Client: The target is a Nudix hydrolase domain-containing protein: MAIALSCGLVLLNEDAEILLAHATETRHWDIPKGAPEPGESDREAALRETREETGLVLAPHTLIELGRFALRRGKDVHLFATRLRRADISLNALICTSMFASYHSGRLIPEMDAYRWASADDVPHYASQSLARLFAVALPLAEIHARLLAAGR

The starting minibinder is: MTKKEKQEIEDIALEVVLEAKKEAKKQGYKKNSPEFWAEMRKLVEKYAKEQAKNPKYEALFKSDEAKEFFKQLSELVAAHEKKVGKIQAEQQ

Backbone model:
Amino acid sequence: MAIALSCGLVLLNEDAEILLAHATETRHWDIPKGAPEPGESDREAALRETREETGLVLAPHTLIELGRFALRRGKDVHLFATRLRRADISLNALICTSMFASYHSGRLIPEMDAYRWASADDVPHYASQSLARLFAVALPLAEIHARLLAAGR
Amino acid sequence: MTKKEKQEIEDIALEVVLEAKKEAKKQGYKKNSPEFWAEMRKLVEKYAKEQAKNPKYEALFKSDEAKEFFKQLSELVAAHEKKVGKIQAEQQ
Repeated sequence: MAIALSCGLVLLNEDAEILLAHATETRHWDIPKGAPEPGESDREAALRETREETGLVLAPHTLIELGRFALRRGKDVHLFATRLRRADISLNALICTSMFASYHSGRLIPEMDAYRWASADDVPHYASQSLARLFAVALPLAEIHARLLAAGR
Repeated sequence: MTKKEKQEIEDIALEVVLEAKKEAKKQGYKKNSPEFWAEMRKLVEKYAKEQAKNPKYEALFKSDEAKEFFKQLSELVAAHEKKVGKIQAEQQ
């Protein structure tokens, strides 16, 4: 049985809020993530997807590994995390250079069209049900934040 | 357009945006100012045009899909200039 894999980035600020990006023409907000390309490590894929979906170029060594998790039946995610101060990122400067054909118009539009910080309490309001469950149960944001602080981030 | 061609266009677009950011910063524009994004738009259009002249990508850039992609990329960059200018005016 083949399981689809996405590699993604959990980016937290000093208040343990997570960076979410709005998936254009959906109701869901997501972390930057996507499938690895041939010859690419999962860490490299998470960094590339972050560049493509937010424009952020992160130093490779700043990531800690969170592990591989079942997001839903047939889909796993391999997650990495880092921490930046809110002042180091201007949300209105983030840009998604990955595009798709609009489901409504057929025109090319960015895959992500808005960005926000979300607290742990906000995540179920914005994220998909499966992603919200992951952060509610397996990976509470406060625990990820504590792990980042312990790693000197 | 094939999956490979789409990924190639997106790789070129990312390279163009990153090179434009590097150059606009080198020219001394204040990070994330309206002036920075105005220069970004000019550089993105310039660098995409230069990539279209690369013999490696000649067939790719003749497609209507590639032309539409880079048009939308330029418009996305232009929207950032407008957004940043509005935010700065509201903070005055």

Consultant: All structures and binding outcomes here are computed predictions, not measurements.

Client: True or false: Gln72Glu, in binder helix 4, would boost predicted affinity.

Consultant: False; predicted affinity goes down. Neither version has a reliable bound pose, so contacts cannot say why. The starting design remains our reference, the design to beat.

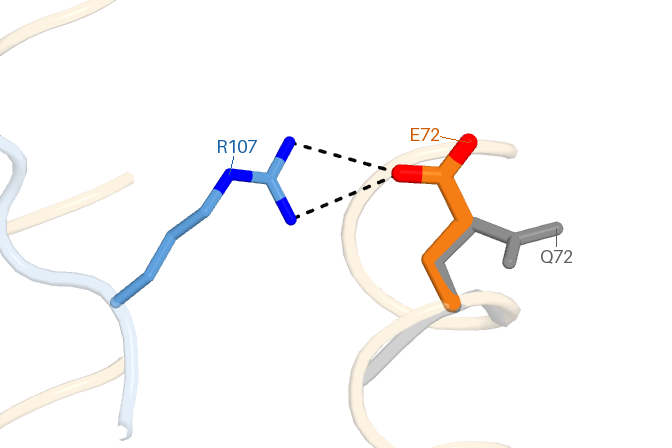
Gln72Glu near target Arg107, with the old binder overlaid on the new pose; the old side chain is gray, the new orange and target residues blue. Here and below, any dashes link polar atoms that lie close in one sampled model; the text counts only contacts that most of the models share.

Client: Does Lys31Glu, in a binder loop, favour binding or disfavour it?

Consultant: It strongly favours predicted binding and gives us a new reference. The binder now adopts a credible pose, with Glu31 against target Ala93. Charge reversal may help it settle, though touching alanine hardly explains so large a gain.

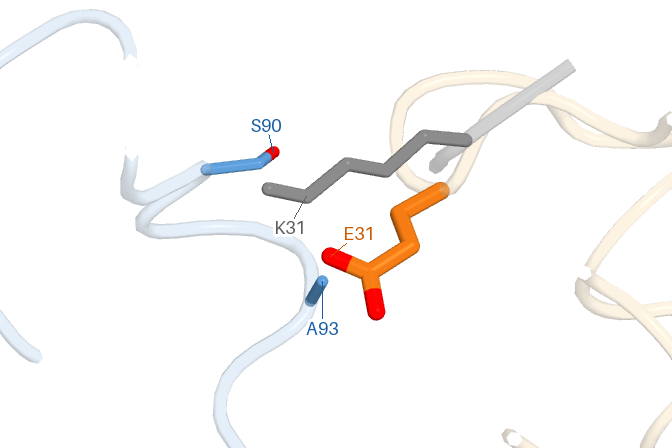
Lys31Glu near target Ser90 and Ala93, with the old binder overlaid on the new pose.

Client: Up, down, or flat: binding after Leu18Lys in helix 1?

Consultant: Sharply down, in the prediction. Leu18 rests against target Val57, whereas the lysine variant has no convincing pose. A charge probably suits this nonpolar contact poorly.

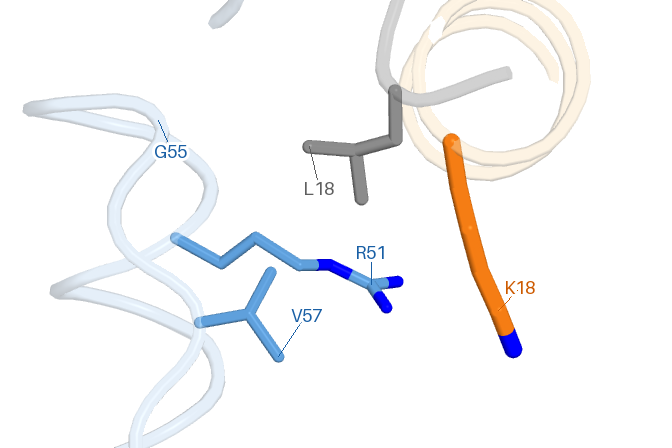
Leu18Lys with target Arg51, Gly55 and Val57.

Client: Does Leu14Ile, also in helix 1, make this a better binder?

Consultant: No, a much worse one is predicted. Leucine lies against target Arg51 and Glu52; isoleucine keeps only Arg51, although binder Trp37 gains contact with target Ile95. Branching nearer the backbone may spoil the fit.

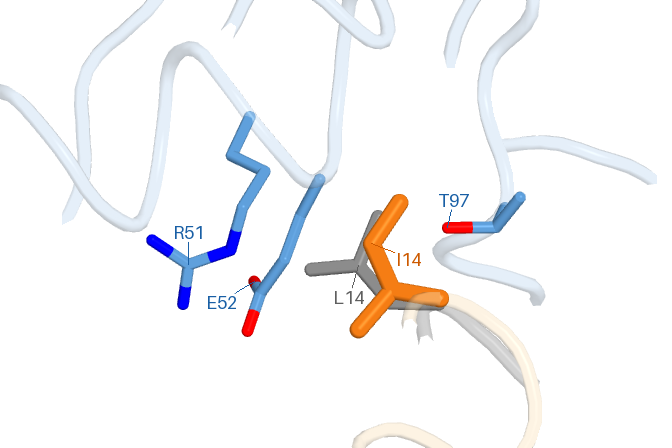
Leu14Ile with target Arg51, Glu52 and Thr97.

Client: True or false: Gln7Met in helix 1 would raise affinity.

Consultant: False; computed affinity falls. Glutamine's hydrogen bond to target Glu52 gives way to packing against target Glu37, and binder Trp37 again picks up target Ile95. Methionine cannot donate that bond, and the added packing apparently fails to compensate.

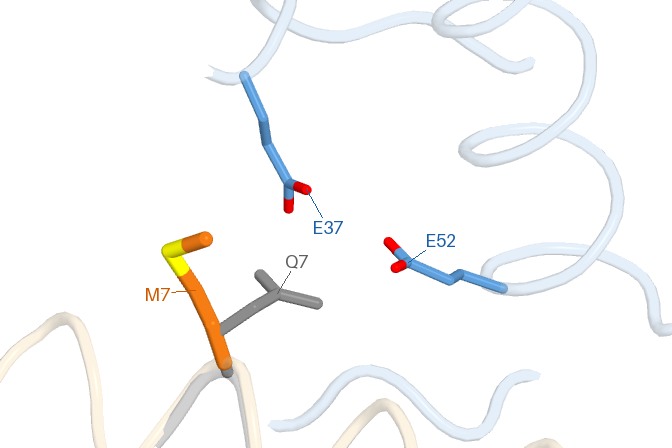
Gln7Met with target Glu37 and Glu52.

Client: Does Leu14Trp favour binding or disfavour it?

Consultant: It heavily disfavours modelled binding. Leucine's fit against target Arg51 and Glu52 is gone, along with any dependable pose. The indole is probably too bulky here.

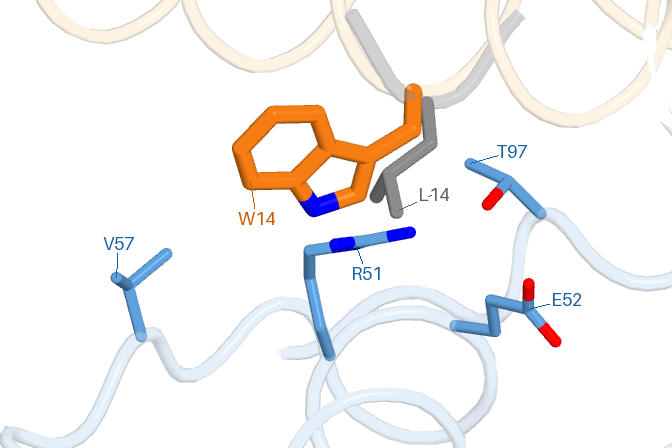
Leu14Trp with target Arg51, Glu52, Val57 and Thr97.

Client: Up, down, or flat: binding after Glu10Lys in helix 1?

Consultant: Up, by prediction, so this becomes the reference. Glutamate touches target Ser98 and hydrogen-bonds to the backbone of target Met99. Lysine instead forms a salt bridge with target Glu52, which plausibly outweighs sitting near the target's positive Arg48.

Elsewhere, binder Gln7, Trp37 and Leu73 gain packing against target Glu37, Ile95 and Thr97 respectively, while binder Lys6 loses its hydrogen bond to the Met99 backbone.

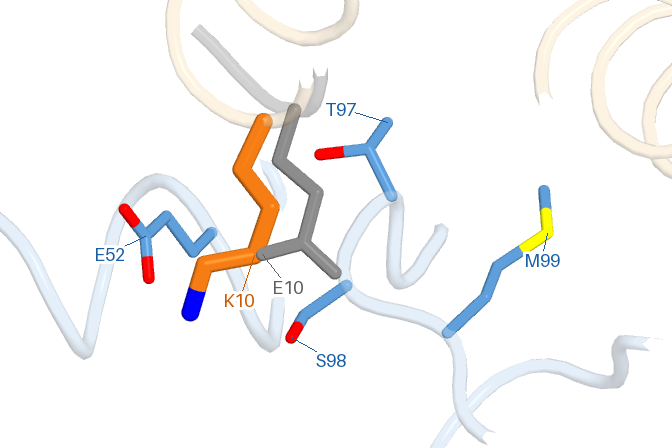
Glu10Lys with target Glu52, Thr97, Ser98 and Met99.

Client: Does Val84Ala in helix 4 improve the binder?

Consultant: Yes, it is predicted to, and the substitution joins the reference. Valine touches target Asn92, while alanine makes no lasting contact. Binder Leu18 gains target Gly55, but the recent Gln7 and Leu73 packing disappears, as does binder His80's hydrogen bond to the backbone of target Leu94. A smaller side chain may let the binder reseat, though the contacts give no clear explanation.

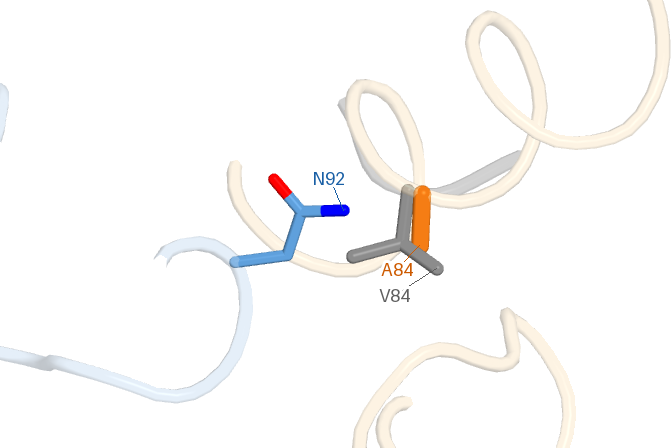
Val84Ala with target Asn92.

Client: True or false: Val77Tyr in helix 4 would boost affinity.

Consultant: False; expected affinity drops steeply. Valine only grazes target Ile95, yet with tyrosine the binder cannot be placed reliably. There may be no room for an aromatic ring.

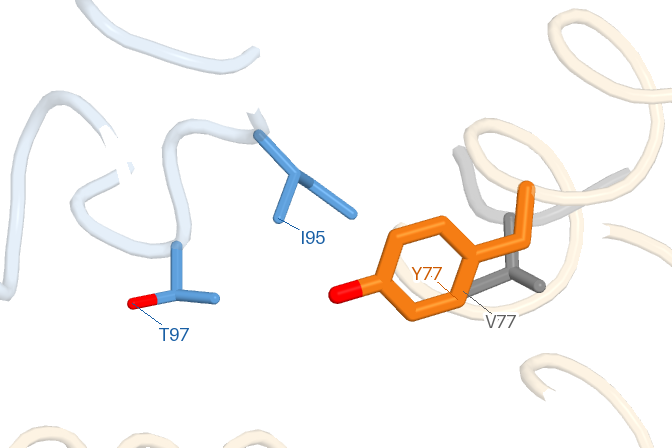
Val77Tyr near target Ile95 and Thr97, with the variant overlaid on the earlier pose.

Client: Does this round's Lys10Leu favour binding or disfavour it?

Consultant: It greatly disfavours predicted binding. In the reference, Lys10 pairs with target Glu52 and both hydrogen-bonds to and leans on target Ser98. Leucine can supply neither polar interaction, which may be why the pose becomes uncertain.

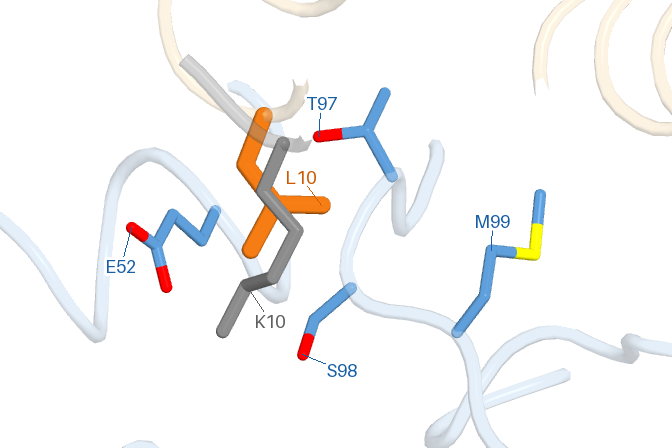
Lys10Leu with target Glu52, Thr97, Ser98 and Met99.

Client: Up, down, or flat: binding after Glu75Asn in helix 4?

Consultant: About flat, as modelled, so the reference keeps Glu75. Its salt bridge to target Arg107 vanishes, and asparagine finds no steady partner. The bridge seems to add little, perhaps because water competes for both charges.

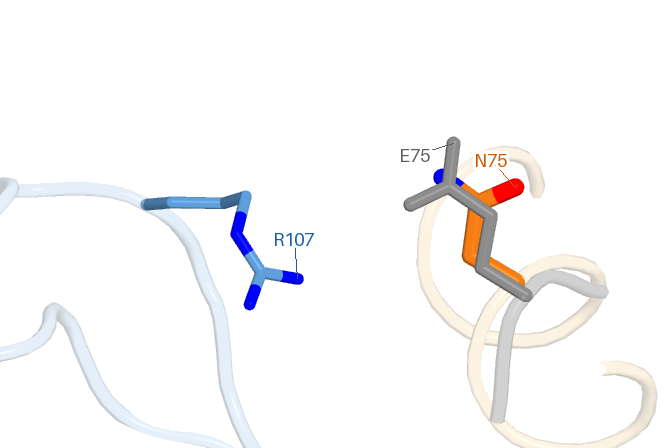
Glu75Asn with target Arg107.

Client: Does Leu18Met make this a better binder?

Consultant: No, a far worse one, by prediction. Leucine covers target Gly55 and Val57; methionine retains only Gly55, and binder Lys21 loses its hydrogen bond to the backbone of target Ala93. Leucine's shape appears to matter beyond its being nonpolar.

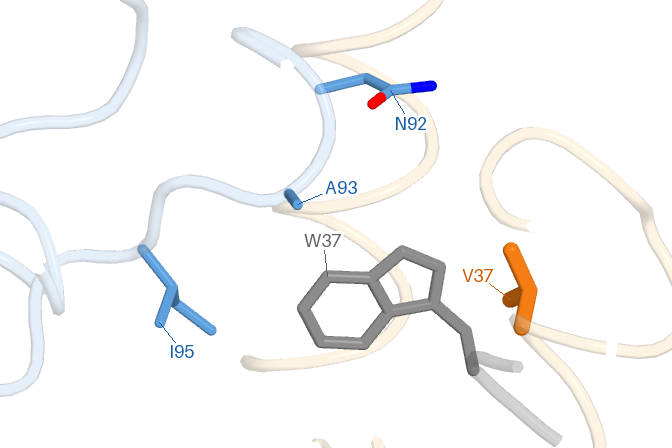
Trp37Val with target Asn92, Ala93 and Ile95.

Client: And Trp37Val in helix 2, which precedes that round and starts from the same reference: does it make a better binder?

Consultant: No, a much worse one is expected. Tryptophan spans target Ala93 and Ile95, while valine leaves no trustworthy pose. It is probably too small to cover that nonpolar patch. The reference keeps both Trp37 and Leu18.

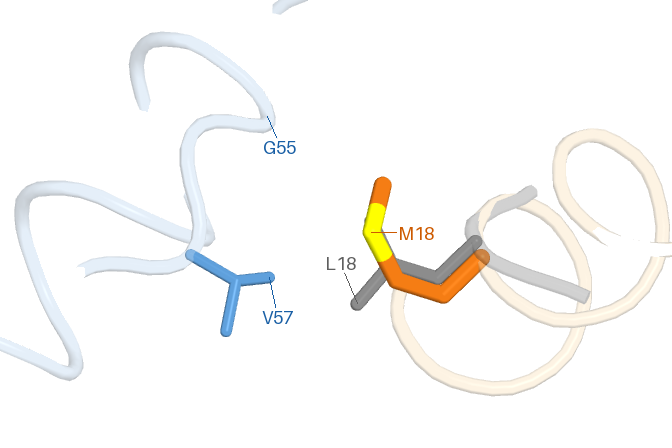
Leu18Met with target Gly55 and Val57.

Client: Does Leu14Asn favour binding or disfavour it?

Consultant: It strongly disfavours computed binding. Asparagine still touches target Arg51, and adds hydrogen bonds to its backbone and side chain and to target Thr97, but loses leucine's packing against target Glu52. Those bonds may not repay the cost of stripping water from an amide.

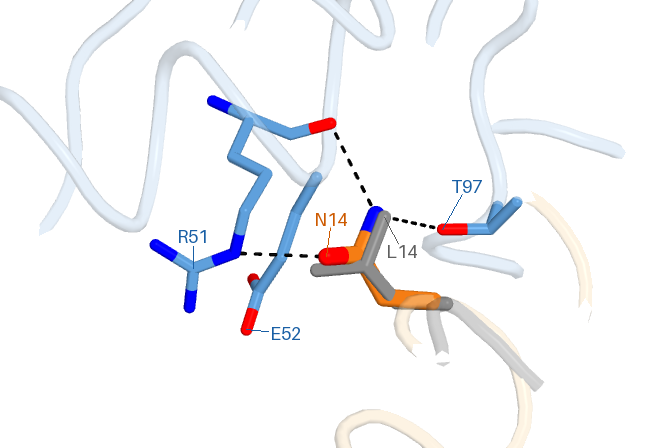
Leu14Asn with target Arg51, Glu52 and Thr97.

Client: Up, down, or flat: binding after Lys83Arg in helix 4?

Consultant: Down, in the prediction. Lysine just brushes target Asp113; arginine holds no steady contact, and binder Lys10 loses its packing against target Ser98. With charge unchanged, the larger head group may be shifting the fit.

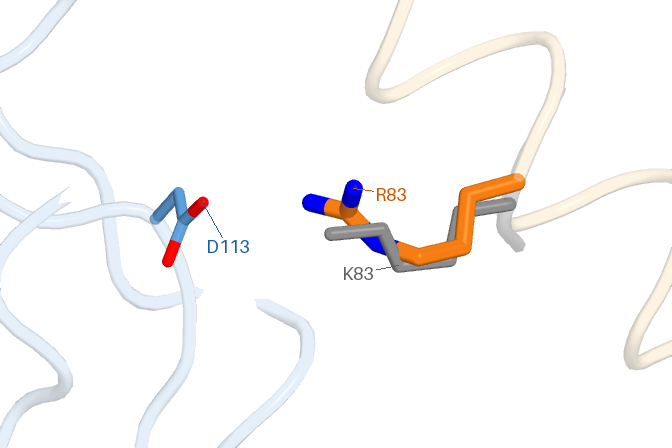
Lys83Arg with target Asp113.

Client: Which design comes out best?

Consultant: The one carrying Glu10Lys, Lys31Glu and Val84Ala, with a confidently modelled interface and far better predicted binding than the start: MTKKEKQEIKDIALEVVLEAKKEAKKQGYKENSPEFWAEMRKLVEKYAKEQAKNPKYEALFKSDEAKEFFKQLSELVAAHEKKAGKIQAEQQ

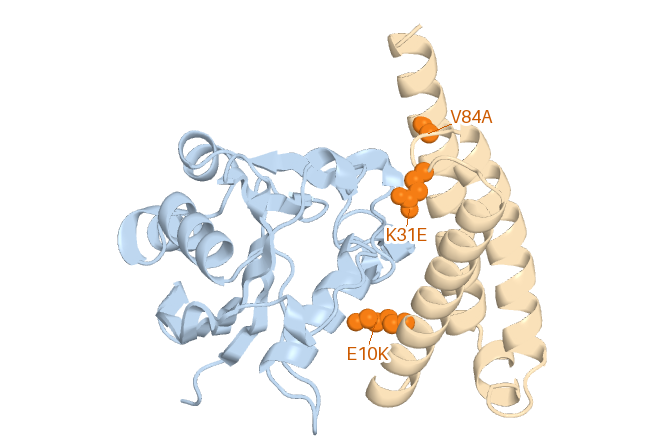
The final complex, with the target pale blue, the binder pale orange and side chains that differ from the start as orange spheres.

Client: What does this target want from a binder?

Consultant: On binder helix 1, the predictions favour a hydrogen-bond donor at Gln7 and a positive charge at Lys10, both facing target Glu52. They also favour leucine at 14, against target Arg51 and Glu52, and at 18, against target Gly55 and Val57. Further along, they favour binder Glu31 beside target Ala93 and the broad ring of Trp37 over target Ala93 and Ile95.

On helix 4, binder Phe69, Gln72, Leu73, Leu76 and His80 together cover target Ile95, Met99, Leu108 and Pro110, though their individual contributions are largely untested. Small side chains are preferred at binder positions 77 and 84, and lysine over arginine at 83, while the Glu75 salt bridge looks optional.

The predictions argue against reshaping Leu14 or Leu18, shrinking Trp37, adding a ring at 77, or trading the polar partners of target Glu52 for nonpolar ones.